# Tuning a nanobody against a DinB-like protein

The target is a bacterial DinB-like domain-containing protein: MTWRPVEGMLTLGQLVRHLAQAEMMCQEVVKGHWDLKQLLAVRRDLDLIEATGPAENLMAELALLEVTHRETLELLGTLTDEDLARSMNGLAGRVTLYDVILGLCEHEAHHRGQIVAYLRMLGIEHLSPWGF

The starting binder is a 122-residue nanobody (VHH): QVQLVESGGGLVQAGGSLRLSCAASGSGFIIRRMGWYRQAPGKQRELVAVISGSGVTYYADSVEGRSTISSDNAKNTVYLQLSSLKPEDTAVYYCNAYVLLKGPRMTFADYWGQGTQVTVSS

Computed backbone of the complex, before any changes:
């Protein structure tokens, strides 16, 4: 899983790690440990390949994503409607915690489409991106 | 910085059991995942098991049903219990911690222990 379509793009393993990292960061915002606007500004300016780091073992990245996702679901299950309505500063204005969580889902959908495109370029058979 | 210290490796007969321990020390980090990898001679390092800070676990197929990963979060220590050991389990076992580094820049890092030899005789 060290293949990438062109120089400057994440490898397939890095895409999986990137998904896990996004969930970890969302968890910290949900817990109130991080200011969302500052986090997004820092992440906007990073070199994504460097910030993601090497991800040469796909099974390890899938394991990281699996345990991260279970943590995320457990954390989200503790949130009340009042928690979800709490507002904070985003890059383009005020957002709610609910909006942050929806943004995480959108982020996953975006990269899932990317993963499917990678698999098609490699000639690997795959399920529909909507099938799970 | 994070330092990882493994213990519990050694020689064991096939069918036996072994418990590996890994203690993480240092400051300025939040442990997101700890886990165990192994590397047999001539092979690539492979995942064995991981555990999250909240206790969620994942096991490689090769050890599913024969291993238990657990943690003592108060001590930043993770344990791997291996049972029904086979000669194929012979490898250097490495502890890994995937951490979130504290500070104004939110960054992630992997840390690795020096490894502990597990040898399973037939």
């Amino acid at each position: 899983m060290t293949w990438r379509p062109v120089e400057g793009m994440l490898t397939l393993g890095q895409l999986v790690r990137h998904l896990a990292q996004a969930e970890m960061m969302c968890q910290e915002v949900v817990k109130g440990h991080w200011d969302l606007k500052q986090l997004l500004a820092v992440r906007r300016d990073l070199d994504l390949i460097e910030a993601t780091g090497p991800a040469e073992n796909l099974m390890a990245e899938l394991a990281l994503l699996e345990v991260t996702h279970r943590e995320t679901l457990e954390l989200l299950g503790t949130l009340t409607d009042e928690d979800l309505a709490r507002s904070m500063n985003g890059l383009a204005g005020r957002v709610t915690l609910y909006d942050v969580i929806l943004g995480l889902c959108e982020h996953e959908a975006h990269h899932r489409g990317q993963i499917v495109a990678y698999l098609r370029m490699l000639g690997i058979e795959h399920l529909s991106p909507w099938g799970f | 910085q994070v330092q990882l210290v493994e213990s519990g490796g050694g020689l064991v007969q096939a069918g036996g059991s072994l418990r590996l321990s890994c203690a993480a020390s240092g400051s300025g980090f939040i442990i997101r995942r700890m886990g165990w990898y192994r590397q047999a001679p001539g092979k690539q390092r492979e995942l064995v098991a991981v555990i999250s800070g909240s206790g969620v676990t994942y096991y490689a197929d090769s050890v599913e049903g024969r291993s238990t990963i657990s943690s003592d979060n108060a001590k930043n220590t993770v344990y791997l219990q291996l049972s029904s050991l086979k000669p194929e389990d012979t490898a250097v076992y490495y502890c890994n911690a995937y951490v979130l580094l504290k500070g104004p820049r939110m960054t992630f890092a992997d840390y690795w222990g020096q490894g502990t030899q597990v040898t399973v005789s037939s």

Residues are numbered sequentially along each chain, not by an antibody scheme. The target site is mostly helical. One stretch runs from R17 to K31 and includes Q21, M24, M25 and E28, with W34 and L39 beyond it. Another runs from A60 to E74 and includes L64, V67, R70 and E71.

Every structure and binding verdict here comes from computation rather than experiment. Each trial mutates the current lead, which is initially the starting nanobody.

## Trial 1: F108Q

With F108Q in CDR3, is the binder predicted to hold onto the target as well as before?

Result: No, it is predicted to hold on less well. Binder F108 lies against target Q21, M24 and M25. Glutamine keeps Q21 and M24 and adds a hydrogen bond to the Q21 backbone, but loses M25. Elsewhere, binder Y98 reaches target R17 and binder M106 reaches target V42, while binder R32 loses its salt bridge to target E71. A polar amide probably suits this methionine-rich surface less than a broad nonpolar ring.

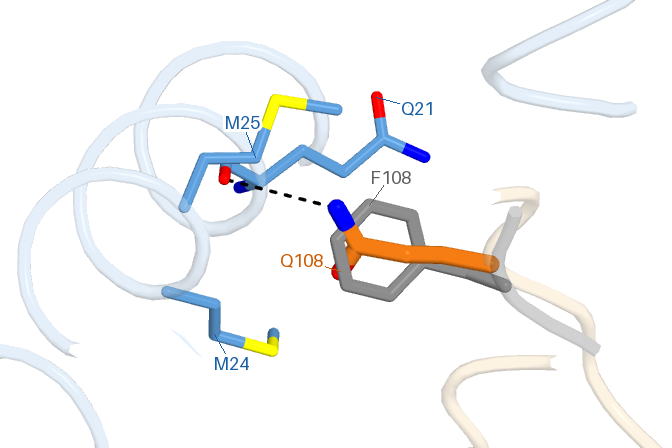
F108Q beside target Q21, M24 and M25, with the old side chain in gray, the new one in orange and target residues in blue. In every panel, a dashed line is a polar contact in that particular model; only those that persist from model to model count as bonds in the text.

## Trial 2: G53R

Is the target expected to be bound less tightly after G53R in CDR2?

Result: Yes, less tightly in the model. Binder G53 only grazes target E71. Arginine could in principle pair with that glutamate, but it finds no lasting partner, and neighbouring binder S54 loses its backbone hydrogen bond to E71. The long side chain may unsettle the loop while offering nothing in return.

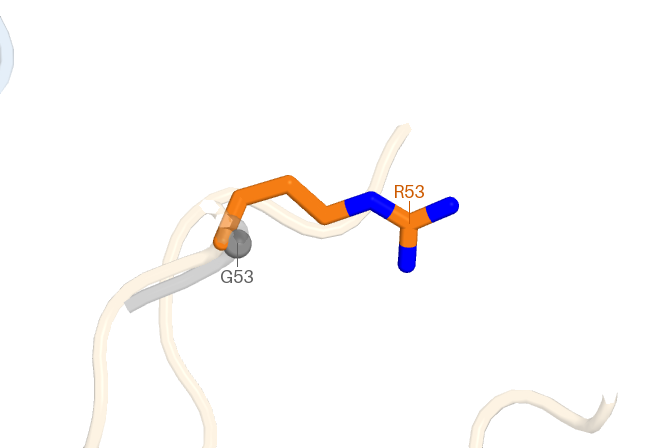
G53R, with the old binder laid onto the new pose and no target residue near enough to draw.

## Trial 3: F108L

Is the modelled interaction likely to be reinforced by F108L in CDR3?

Result: No, likely undermined. Like glutamine, leucine retains target Q21 and M24 but falls short of M25. Binder M106 also loses target L39. Since leucine is nonpolar, this suggests that reach matters here as well as greasiness.

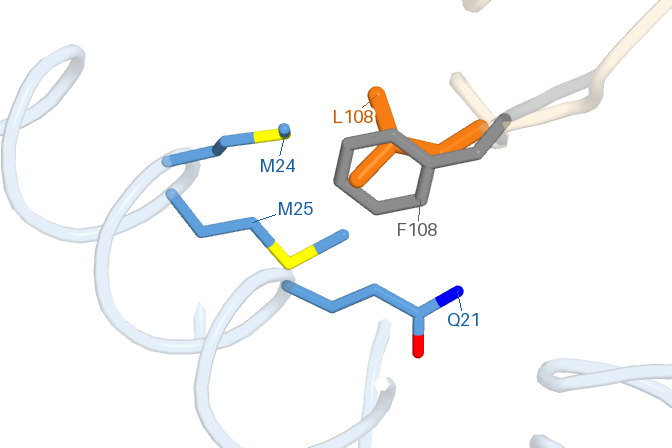
F108L beside target Q21, M24 and M25.

## Trial 4: S54N and G103D

With S54N in CDR2 and G103D in CDR3, does the modelled binder hold on as well as before?

Result: Yes, about as well. Binder S54 hydrogen-bonds to target E71 through both backbone and side chain, whereas asparagine merely rests against it. Binder position 103 stays on the fringe of target W34 as either glycine or aspartate. The S54 bonds appear dispensable, although the two mutations could be offsetting each other. Neither is kept.

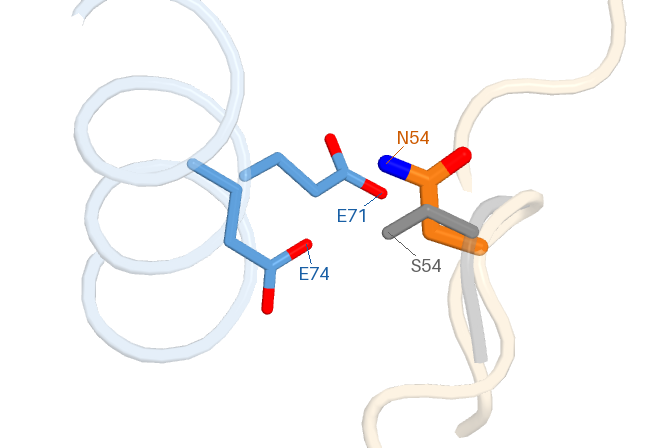
S54N beside target E71 and E74.

## Trial 5: V50F

Will the target be bound less tightly in the model after V50F in CDR2?

Result: No, about equally tightly. Binder V50 hardly reaches target A63 and V67, while phenylalanine settles against both, and binder Y98 gains target R17. However, binder R33 loses target L64, framework Y37 loses target A60, and binder S54 loses its backbone bond to target E71. The ring seems to trade one set of contacts for another, and the lead is unchanged.

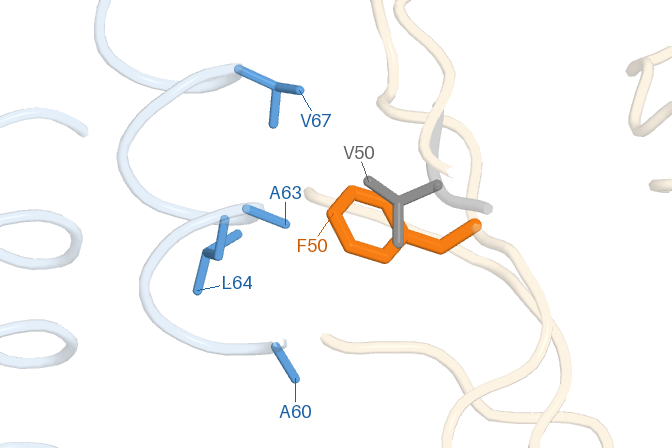
V50F beside target A60, A63, L64 and V67.

## Trial 6: Y98W and F108Y

Are Y98W and F108Y, both in CDR3, predicted to reinforce the interaction?

Result: No, they are predicted to undermine it. In the lead, binder Y98 hydrogen-bonds to target Q21 and touches M24 and L64, while binder F108 covers target Q21, M24 and M25. The variant cannot be placed reliably, so its contacts are unknown. Tryptophan removes a bonding hydroxyl and adds bulk, and tyrosine brings a hydroxyl near the methionines. Either could be responsible.

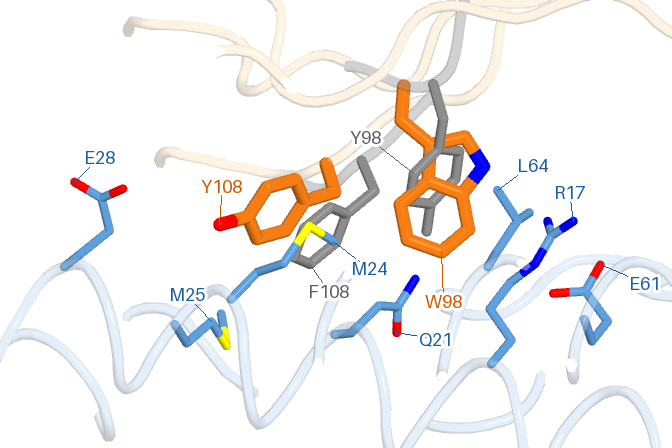
Y98W and F108Y beside target R17, Q21, M24, M25, E28, E61 and L64.

## Trial 7: R32I and Y58Q

With R32I in CDR1 and Y58Q in CDR2, is the binder expected to hold on as well as before?

Result: No, the predicted hold is far weaker. Binder R32 forms salt bridges with target E28 and E71, hydrogen-bonds to Q27 and leans on M24, despite the nearby positive charge of target K31. Binder Y58 lies over target A63 and E66. The variant has no trustworthy pose. Isoleucine cannot replace arginine's polar links, which is a plausible cause, but the aromatic ring at 58 disappears at the same time.

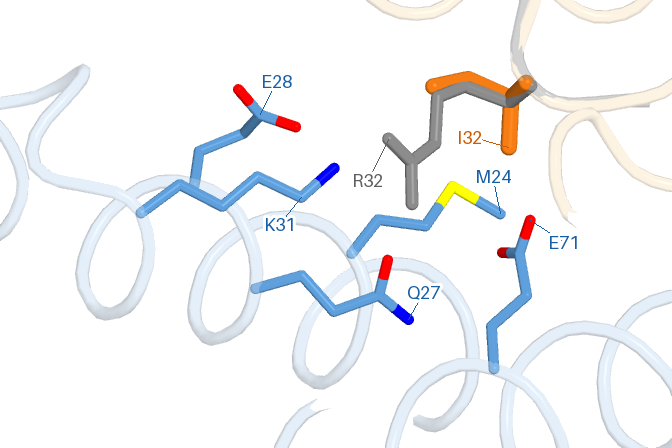
R32I, with the variant laid onto the earlier design's pose, beside target M24, Q27, E28, K31 and E71.

## Trial 8: S52K

Is the target predicted to be bound less tightly after S52K in CDR2?

Result: Yes, far less tightly. Binder S52 sits against target V67 and E71 and hydrogen-bonds to E71. Lysine looks like a natural partner for the glutamate, yet the model finds no dependable arrangement for the complex. The position probably lies too close to the helix for a long side chain.

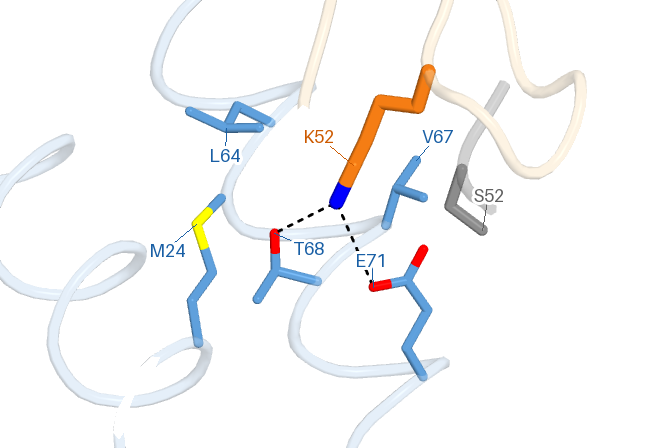
S52K beside target M24, L64, V67, T68 and E71.

## Trial 9: V56I and Y58W

Is the computed interaction likely to be reinforced by V56I and Y58W in CDR2?

Result: Yes, likely reinforced. Isoleucine keeps valine's contacts with target V67 and R70 and extends to E71. Tryptophan stays on target A63 but gives up tyrosine's contact with E66. Framework L47 now meets target A60, and binder M106 meets target V42. Larger nonpolar side chains may cover this helix more fully, though the credit cannot be divided. Both mutations pass into the current lead.

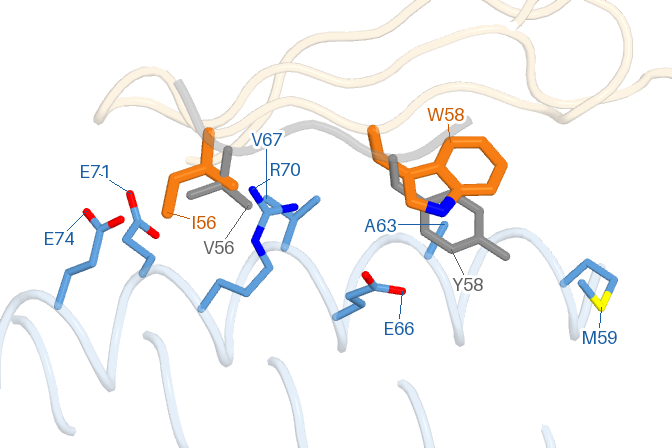
V56I and Y58W beside target M59, A63, E66, V67, R70, E71 and E74.

## Trial 10: R33H and F108I

With R33H in CDR1 and F108I in CDR3, is the binder predicted to hold on as well as before?

Result: Yes, about as well. In the current lead, binder R33 touches only target L64. Histidine adds target M24, V67 and T68, with a hydrogen bond to T68. Isoleucine at binder 108 keeps target Q21 and M24 but loses M25. A gain at 33 may balance a loss at 108, but that is an inference, and neither mutation is kept.

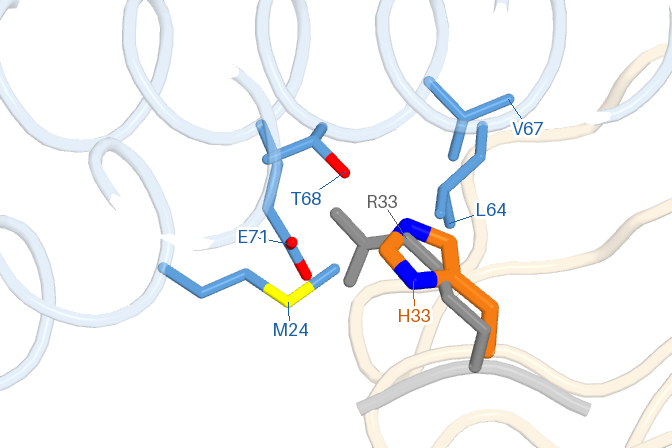
R33H beside target M24, L64, V67, T68 and E71.

## Trial 11: V50F and S52K

Is the target expected to be bound less tightly after V50F and S52K together in CDR2?

Result: Yes, far less tightly in the model. Phenylalanine turns a marginal contact with target V67 into contact with A63 and V67. Lysine replaces serine's hydrogen bond to target E71 with a salt bridge, bonds to T68 and touches V67. Binder M106 gains target Q38.

However, binder R33 loses target L64, and binder S54 and T57 lose backbone hydrogen bonds to target E71 and R70 respectively. Trials 5 and 8 point to lysine as the likelier cause. It may push the loop off the helix, at a cost its salt bridge cannot repay.

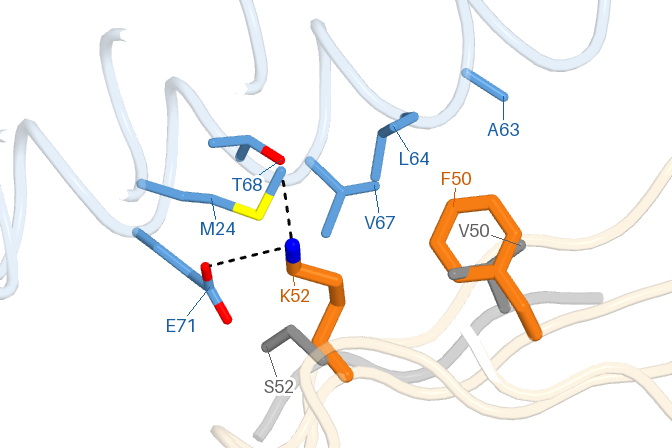
S52K and V50F beside target M24, A63, L64, V67, T68 and E71.

## Trial 12: G53S

Is G53S in CDR2 predicted to reinforce the interaction?

Result: Yes, it is predicted to strengthen it. Serine, like glycine, only skims target E71, so direct contact does not explain the gain. Elsewhere, binder R32 adds a hydrogen bond to the backbone of target M24, and framework L47 gains target L64, while framework Y37 loses target A60. A small side chain may steady the loop where arginine disturbed it. G53S joins the current lead.

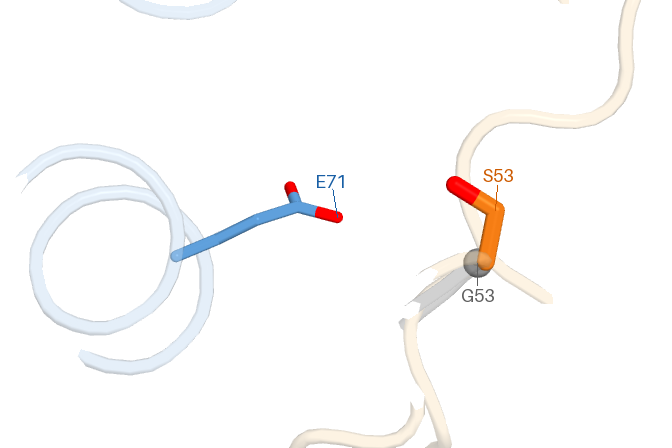
G53S beside target E71.

## Trial 13: I56L

With I56L in CDR2, does the modelled binder hold on as well as before?

Result: No, it holds on less well. Binder I56 touches target V67, R70 and E71. Leucine keeps the last two but exchanges nonpolar V67 for charged E74. Valine and isoleucine both branch at the beta carbon and both reach V67, which suggests that this shape directs the side chain toward a more suitable partner.

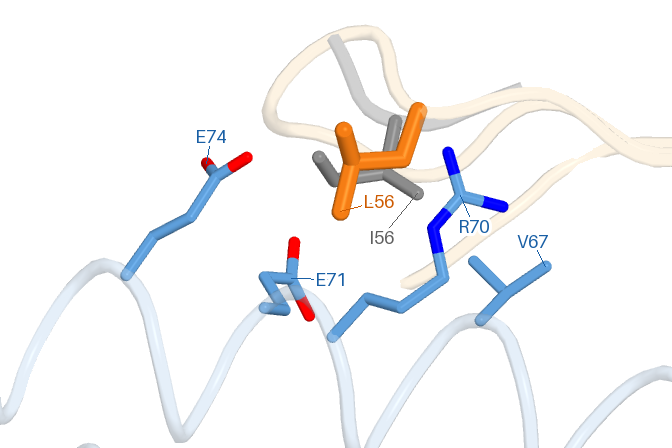
I56L beside target V67, R70, E71 and E74.

## Trial 14: S53T and F108L

Will predicted binding be less tight after S53T in CDR2 and F108L in CDR3?

Result: No, about equally tight. Threonine remains as peripheral to target E71 as serine. This time leucine at binder 108 retains target Q21, M24 and M25, whereas in trial 3 it lost M25. That fits the idea that covering M25 matters, and suggests that leucine's success depends on the surrounding design. The lead is unchanged.

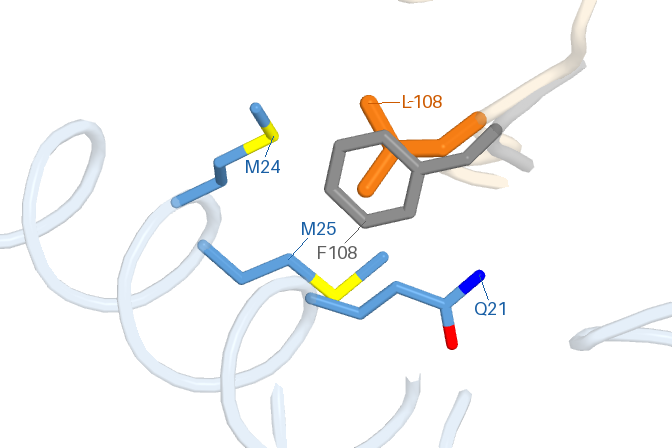
F108L beside target Q21, M24 and M25.

## Trial 15: R105E

Is the modelled interaction likely to be reinforced by R105E in CDR3?

Result: No, likely left much as it is. Binder R105 only brushes target V42 and L46, and glutamate brushes V42 alone. Reversing the charge probably matters little because neither side chain has a charged partner on the target. The mutation is not kept.

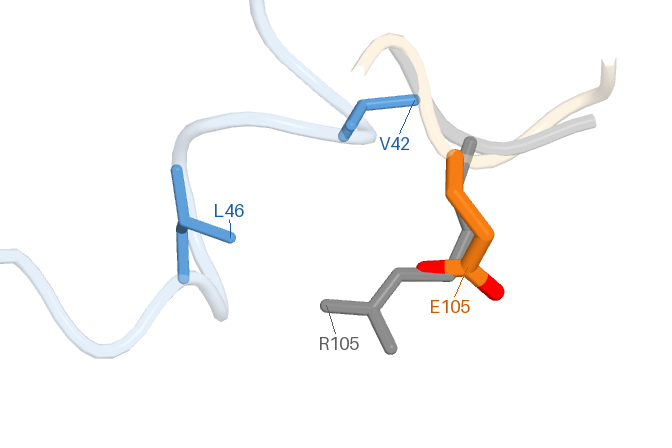
R105E beside target V42 and L46.

## Trial 16: S52R and Y98L

With S52R in CDR2 and Y98L in CDR3, is the binder expected to hold on as well as before?

Result: No, the predicted hold is far weaker. In the current lead, binder S52 hydrogen-bonds to target E71, and binder Y98 bonds to target Q21 and touches M24. No credible pose emerges for the variant. Arginine may crowd position 52 as lysine seems to, and leucine cannot make tyrosine's hydrogen bond, but their effects cannot be separated.

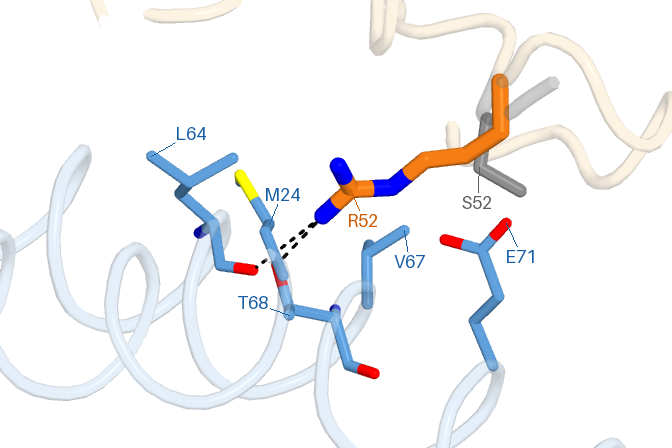
S52R beside target M24, L64, V67, T68 and E71.

## The resulting design

The best design comes from trial 12 and carries G53S, V56I and Y58W. It is predicted to bind far better than the starting nanobody, with moderate confidence in the modelled interface.

Its sequence is: QVQLVESGGGLVQAGGSLRLSCAASGSGFIIRRMGWYRQAPGKQRELVAVISSSGITWYADSVEGRSTISSDNAKNTVYLQLSSLKPEDTAVYYCNAYVLLKGPRMTFADYWGQGTQVTVSS

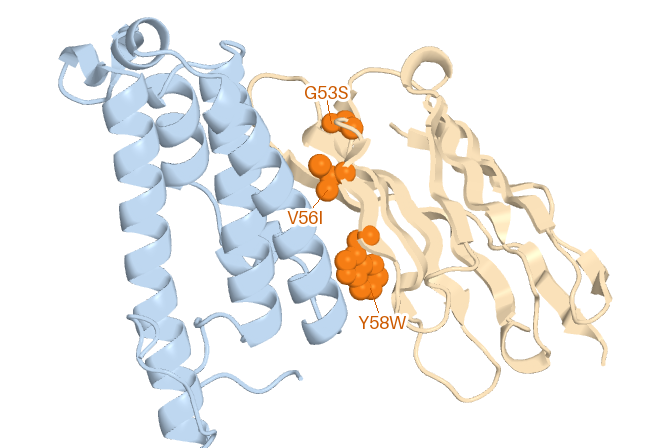
The whole final complex, with the target in pale blue, the binder in pale orange and side chains that differ from the start as orange spheres.

## What this target wants

Along the target helix bearing A63, V67, R70 and E71, the predictions favor small CDR2 residues beside larger nonpolar ones. That means serine at binder 52 to bond with target E71, and serine or perhaps threonine at 53. Isoleucine at 56 and tryptophan at 58, favored as a pair, cover target V67 and A63.

Around target Q21, M24 and M25, the predictions favor a nonpolar side chain at binder 108 that reaches all three, most reliably phenylalanine. They also support keeping binder Y98 for its bond to target Q21 and binder R32 for its salt bridges to target E28 and E71, although both were changed only in paired mutations. Binder 33, 50, 54, 103 and 105 appear more tolerant.

The models argue against long, positively charged side chains at binder 52 and 53, even with target E71 nearby. They also disfavor leucine at 56 and glutamine at 108. Here, a new salt bridge or hydrogen bond does not by itself predict tighter binding, and preserving the close fit appears to matter more.